Biochemist: The target is a DUF6504 domain-containing protein from Bacillota: MRLVDRPISVAAPGGRPAAFTWRGRTLTVGAVLEVWADTGEWWRGEPEKIFYRLTAAGGLYELYFEPSSAGWHLYKVYD

The starting nanobody, numbered sequentially along its chain, is: QVQLQESGGGLVQAGGSLRLSCAASGSDISDAIAGWYRQAPGKQREFVAISIGRFIYYAGSVKGRFTISRDNAKNTVYLQMNSLEPEDTAVYYCNVQALLNNYWGQGTQVTVSA

Modelled complex:
């Protein structure tokens, strides 16, 4: 497992990730295994994150969407 | 590519209501992530509301007062703003994420007077 936490582009029709870009390549999502939300430390103004654990290209990844920035991040890579 | 046109901003007294519209052209946005953000003078742009799949999230400062909604037949996203306060004064931006791209409107000014 590697912690990455870097901005990425994600195609998420209906709010469900279907593809994302990483290191110049577009990876097609095979299955979304788990979805959860983390409200962070709301008393400090930390933004919510919506996490997705998913498969792509034979690997396991965790992405998150951050409403405050309208942005997606690649959070973890399990290699 | 998607083009976004916001409308519905203006001047309103505290306690009043406005409805912002974000009309999209160039692509159907029914399945897109859509949201509203705002930027007051001298401040960073802040999240207001977002629709992602079946989920809707609001910033704590607007929850209970603002409602995001869609009219897919008109390819339009709305923000209904009730019980407006002077602190809601900002330029409001529509955001739509379709495919691998993130689109922003030009913004519409909302000014709430005491």
């Amino acid at each position: 497992m590697r912690l990455v936490d870097r901005p990425i582009s994600v195609a998420a029709p209906g709010g469900r990730p279907a593809a994302f870009t990483w290191r110049g390549r577009t990876l097609t999502v095979g299955a979304v295994l788990e979805v959860w939300a983390d409200t962070g430390e709301w008393w400090r103004g930390e933004p919510e994150k919506i996490f997705y654990r998913l498969t792509a290209a034979g690997g396991l990844y965790e992405l998150y969407f951050e409403p405050s920035s309208a942005g997606w991040h690649l959070y973890k890579v399990y290699d | 590519q998607v083009q976004l046109q916001e409308s519905g901003g203006g001047l309103v007294q505290a306690g009043g209501s406005l409805r912002l519209s974000c009309a999209a052209s160039g692509s159907d946005i029914s399945d897109a992530i859509a949201g509203w953000y705002r930027q007051a003078p001298g401040k960073q742009r802040e999240f207001v509301a977002i629709s992602i799949g079946r989920f809707i999230y609001y910033a704590g400062s607007v929850k209970g007062r603002f409602t995001i909604s869609r009219d897919n037949a008109k390819n339009t996203v709305y923000l209904q703003m009730n019980s407006l306060e002077p602190e809601d004064t900002a330029v409001y931006y529509c955001n739509v994420q379709a495919l691998l791209n993130n689109y922003w409107g030009q913004g519409t000014q909302v000014t709430v007077s005491a």

Structural biologist: All structures and binding outcomes here are computed predictions, not measurements.

Biochemist: What does L99G do in the nanobody's CDR3?

Structural biologist: It is predicted to improve binding, and becomes the working design. Leucine only grazes target V10, A11 and A12, and glycine grazes V10 and A11. The contacts don't explain the gain, though glycine may let the loop bend more comfortably.

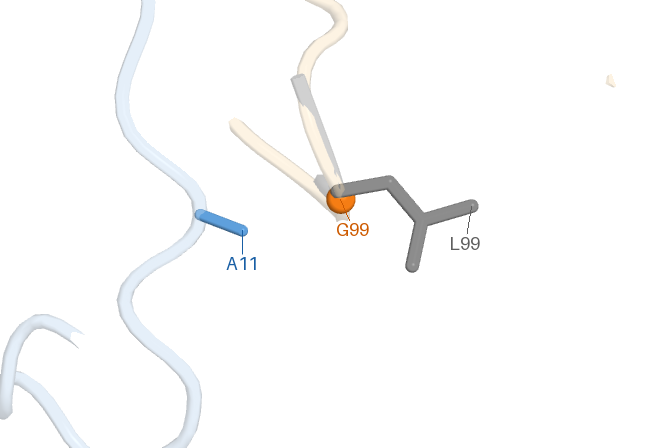
L99G beside target A11, with the old side chain gray, the new one orange and target residues blue. Each close-up shows one of several predicted models, with close polar atoms joined by dashes; the discussion ignores those that don't recur across predictions.

Biochemist: And Q97N, also in CDR3?

Structural biologist: Predicted affinity is about the same, so Q97 stays. Glutamine hydrogen-bonds to target W72, while the shorter asparagine bonds to the backbone of target A70. The binder's Y37 also gains contact with target P67. Either amide seems to find a partner.

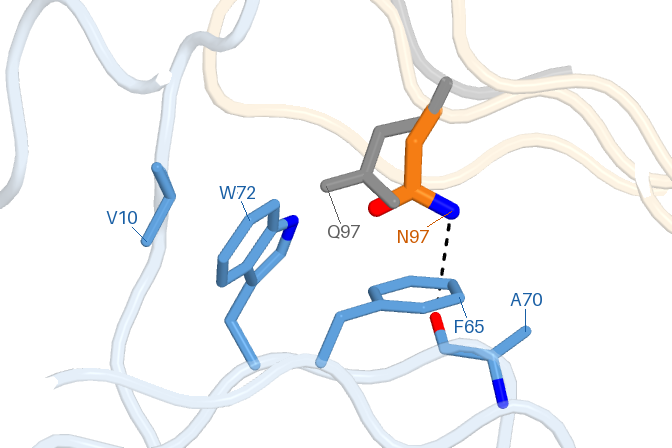
Q97N with target V10, F65, A70 and W72.

Biochemist: What about L100F, in the same loop?

Structural biologist: The modelled interaction gets stronger, and F100 is kept. Leucine rests against target S9, V10 and A11. Phenylalanine holds those and reaches A19, F20 and T21 on another strand, probably burying more nonpolar surface.

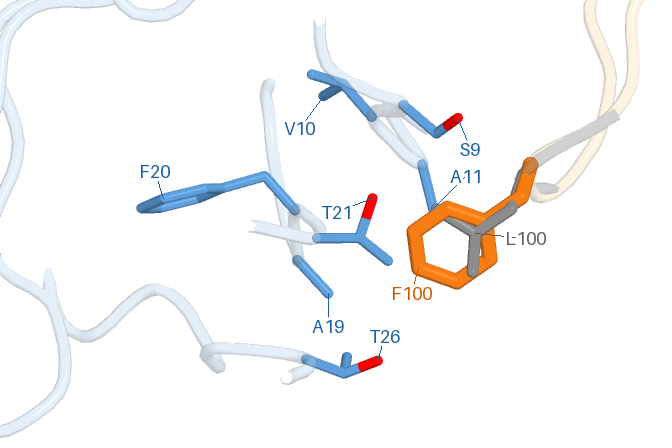
L100F with target S9 to A11, A19 to T21, and T26.

Biochemist: How does F100V compare?

Structural biologist: Predicted affinity is much lower, so F100 remains. Valine still meets target S9 to A11 but loses A19 to T21. It is hydrophobic, but apparently too short to span this patch.

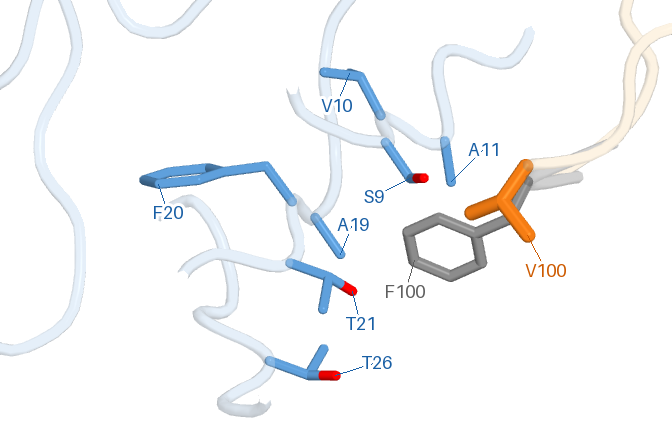
F100V with target S9 to A11, A19 to T21, and T26.

Biochemist: What happens next door with G99T?

Structural biologist: That is predicted to impair binding, and is dropped. Threonine, like glycine, only brushes target V10 to A12. With the contacts unchanged, one possibility is that its branched side chain restricts the loop's backbone.

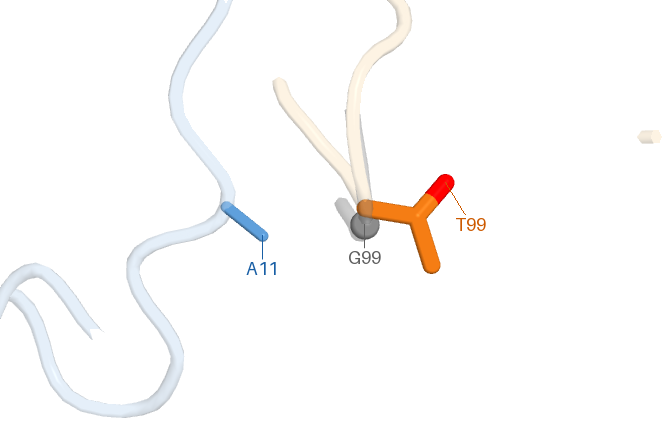
G99T beside target A11.

Biochemist: And G99N?

Structural biologist: The modelled interaction gets weaker, so G99 stays. Asparagine makes the same faint contacts with target V10 to A12. Leucine, threonine and asparagine all trail glycine, suggesting that this position does best without a side chain.

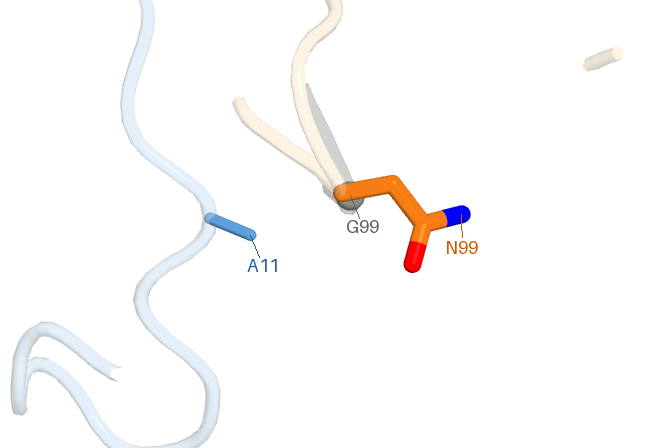
G99N beside target A11.

Biochemist: Further along CDR3, what does N102F do?

Structural biologist: It leaves predicted binding essentially level, and isn't kept. Asparagine's hydrogen bond to the target A70 backbone gives way to a ring lying against F65, A70 and W72. The binder's Q97 loses target F65 and A70 but bonds to the V10 backbone, while its D31 loses target P13 and gains a backbone bond to G15. These trades may cancel.

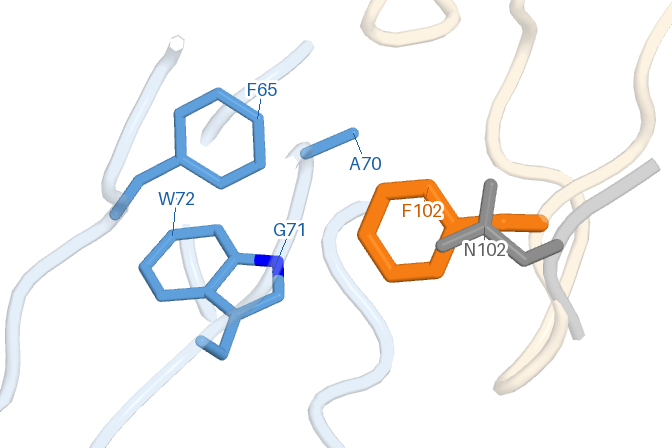
N102F with target F65, A70, G71 and W72.

Biochemist: What about its neighbour, with N101S?

Structural biologist: Predicted affinity hardly moves, and N101 stays. Neither residue makes lasting contact with the target, so exchanging these small polar side chains probably matters little.

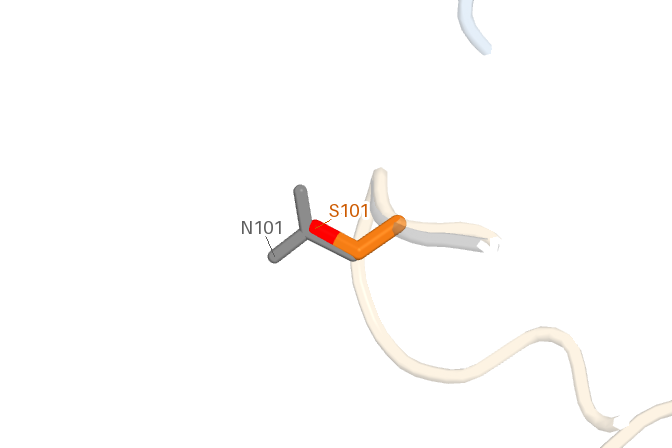
N101S, with no target residue close enough to be drawn.

Biochemist: In CDR1, how does I33K fare?

Structural biologist: It is predicted to diminish binding sharply, and is discarded. Isoleucine sits against the rings of target F65 and W72. With lysine, the nanobody cannot be placed reliably, so its contacts are unknown. Burying a charge against that nonpolar surface is probably costly.

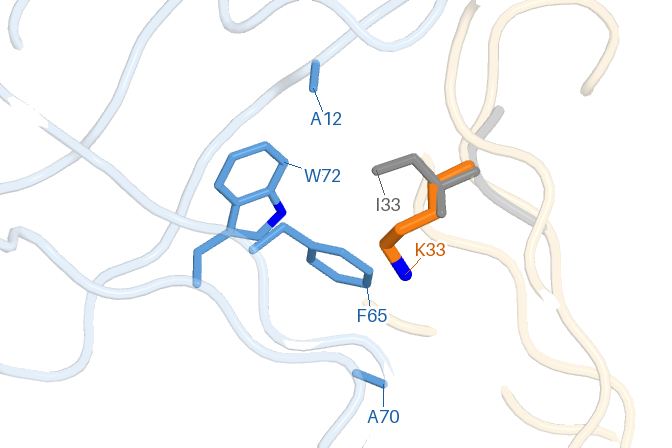
I33K with target A12, F65, A70 and W72.

Biochemist: Back in CDR3, what comes of Q97R?

Structural biologist: Predicted affinity is lower, so glutamine remains. Arginine preserves the contact with target F65 and the bond to the A70 backbone, but loses the hydrogen bond to W72. The binder's N102 also loses its bond to target A70. The long, charged side chain seems to disturb an arrangement that suits smaller amides.

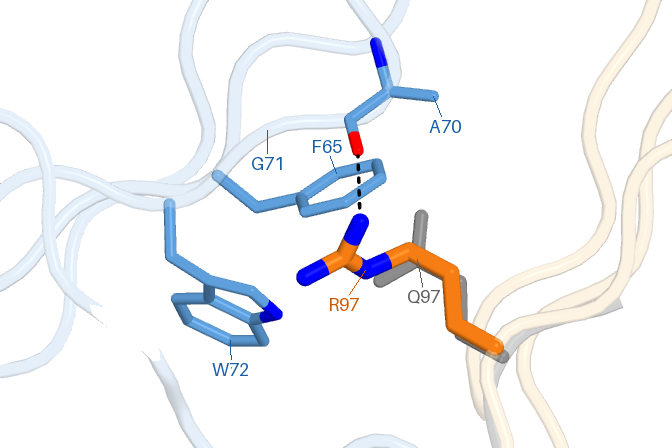
Q97R with target F65, A70, G71 and W72.

Biochemist: And F100N?

Structural biologist: The modelled interaction gets far weaker, and the change is rejected. Phenylalanine covers target S9 to A11 and A19 to T21, whereas asparagine yields no dependable bound structure. A short, polar residue presumably cannot replace that broad hydrophobic contact.

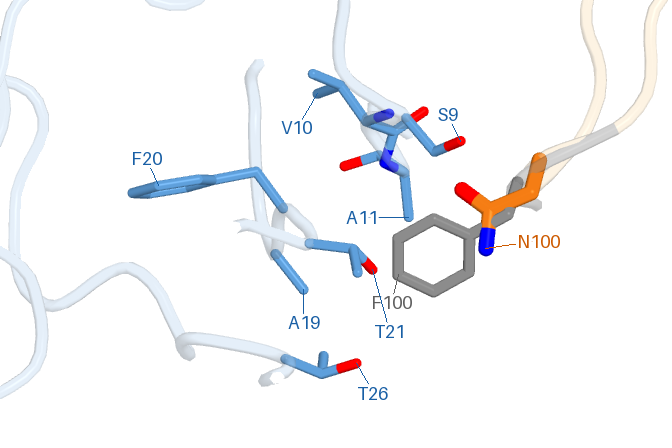
F100N with target S9 to A11, A19 to T21, and T26.

Biochemist: What does I52N do in CDR2?

Structural biologist: It is predicted to impair binding severely, so I52 stays. This isoleucine nestles against the target's I50 and F65, and with asparagine the placement of the nanobody becomes uncertain. An amide likely gives up water there without finding a good hydrogen-bond partner.

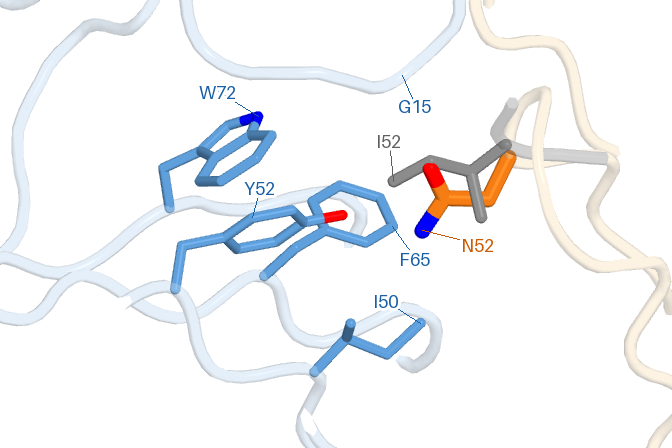
I52N with target G15, I50, Y52, F65 and W72.

Biochemist: And I50T, in the binder's CDR2?

Structural biologist: That is predicted to boost binding greatly, and joins the working design. Isoleucine touches target F65 and P67, while threonine touches only P67. The binder's I52 also loses target I50, and its Q97 loses target F65. Lost contacts don't explain such a gain, but the smaller side chain may relieve crowding.

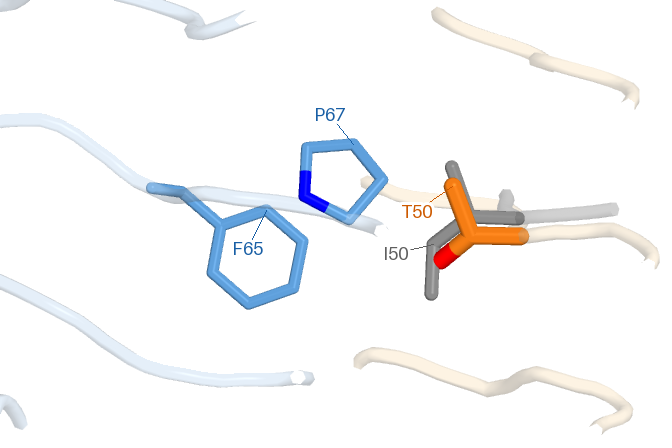
I50T with target F65 and P67.

Biochemist: What about R54E/Y57I, together in CDR2?

Structural biologist: Predicted affinity is higher, and both are carried forward. Position 54 has no persistent target contact before or after, though its charge reverses. At 57, tyrosine lies against target E48 and I50, while isoleucine meets I50 and P67, a more nonpolar pairing. The binder's F47 gains target P47, and its F100 loses target T21. Neither change is tested alone, so the credit can't be assigned.

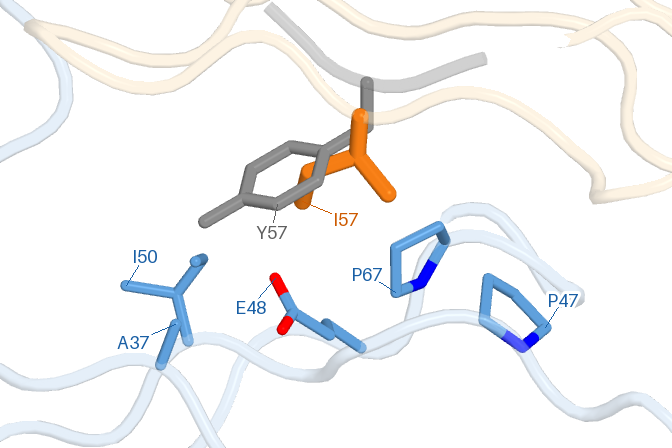
Y57I with target A37, P47, E48, I50 and P67.

Biochemist: How does D31N in CDR1 turn out?

Structural biologist: Predicted binding is much the same, so D31 is retained. Both residues touch target P13 and hydrogen-bond to G14, and asparagine adds some packing against G14. That bond runs backbone to backbone, which may be why the charge matters little.

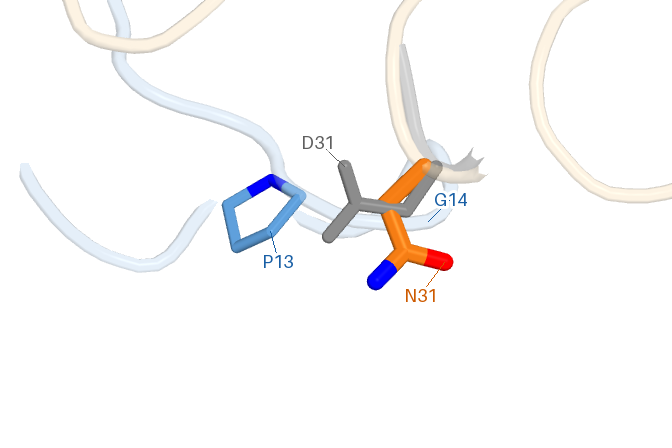
D31N with target P13 and G14.

Biochemist: And F55W in CDR2?

Structural biologist: The modelled interaction is about as strong, and F55 stays. Phenylalanine contacts target V35, A37 and I50, and tryptophan adds W36. The smaller ring seems to cover this hydrophobic patch well enough already.

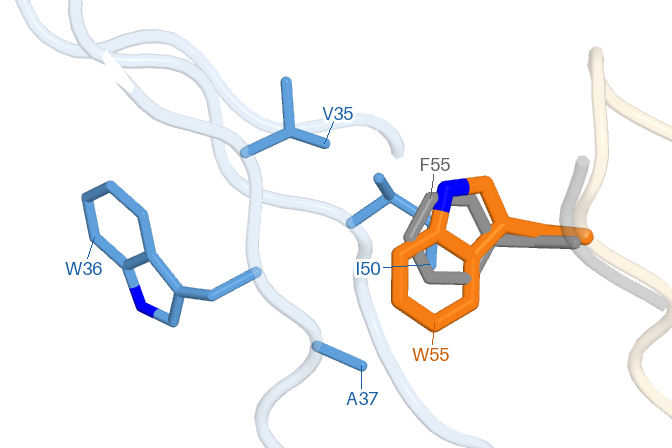
F55W with target V35, W36, A37 and I50.

Biochemist: What does F100M do in CDR3?

Structural biologist: It makes no clear difference to predicted affinity, so F100 is kept. Methionine covers target S9 to A11, A19 and F20, as phenylalanine does, and also reaches T21. Taken with leucine, valine and asparagine, this suggests that nonpolar reach matters more than an aromatic ring.

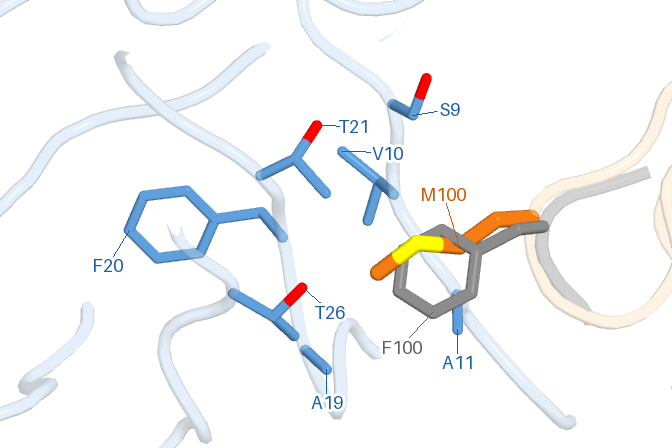
F100M with target S9 to A11, A19 to T21, and T26.

Biochemist: Which design comes out best overall?

Structural biologist: The one carrying I50T/R54E/Y57I/L99G/L100F. Its predicted binding is far stronger than the starting nanobody's, and its interface is modelled with confidence. Its sequence is: QVQLQESGGGLVQAGGSLRLSCAASGSDISDAIAGWYRQAPGKQREFVATSIGEFIIYAGSVKGRFTISRDNAKNTVYLQMNSLEPEDTAVYYCNVQAGFNNYWGQGTQVTVSA

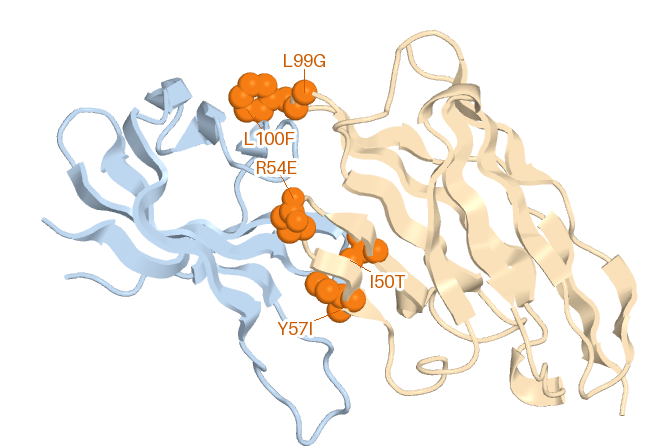
The final complex, with the target pale blue, the binder pale orange and side chains that differ from the start as orange spheres.

Biochemist: So what does this target want from a binder?

Structural biologist: The predictions favor hydrophobic side chains on its nonpolar patches. Binder I33 and I52 cover target F65 and W72, while phenylalanine or methionine at binder position 100 spans the strands around target V10 and F20. An aromatic ring at 55 and isoleucine at 57, the latter tested only alongside E54, sit by target I50.

Small residues are favored in places: threonine at binder position 50, beside target P67, and glycine at 99. Hydrogen bonds to the target's backbone complete the interface, from binder D31 to G14, Y37 to P67, and Q97 and N102 to A70. The binder's framework F47 and W104, never varied, add packing around target P67 and A70. Binder positions 31, 101 and 102 tolerate the substitutions tried.

The predictions argue against lysine at binder position 33, asparagine at 52, arginine at 97, the larger residues tried at 99, and short side chains at 100. Extra contacts alone are no guarantee of stronger predicted binding.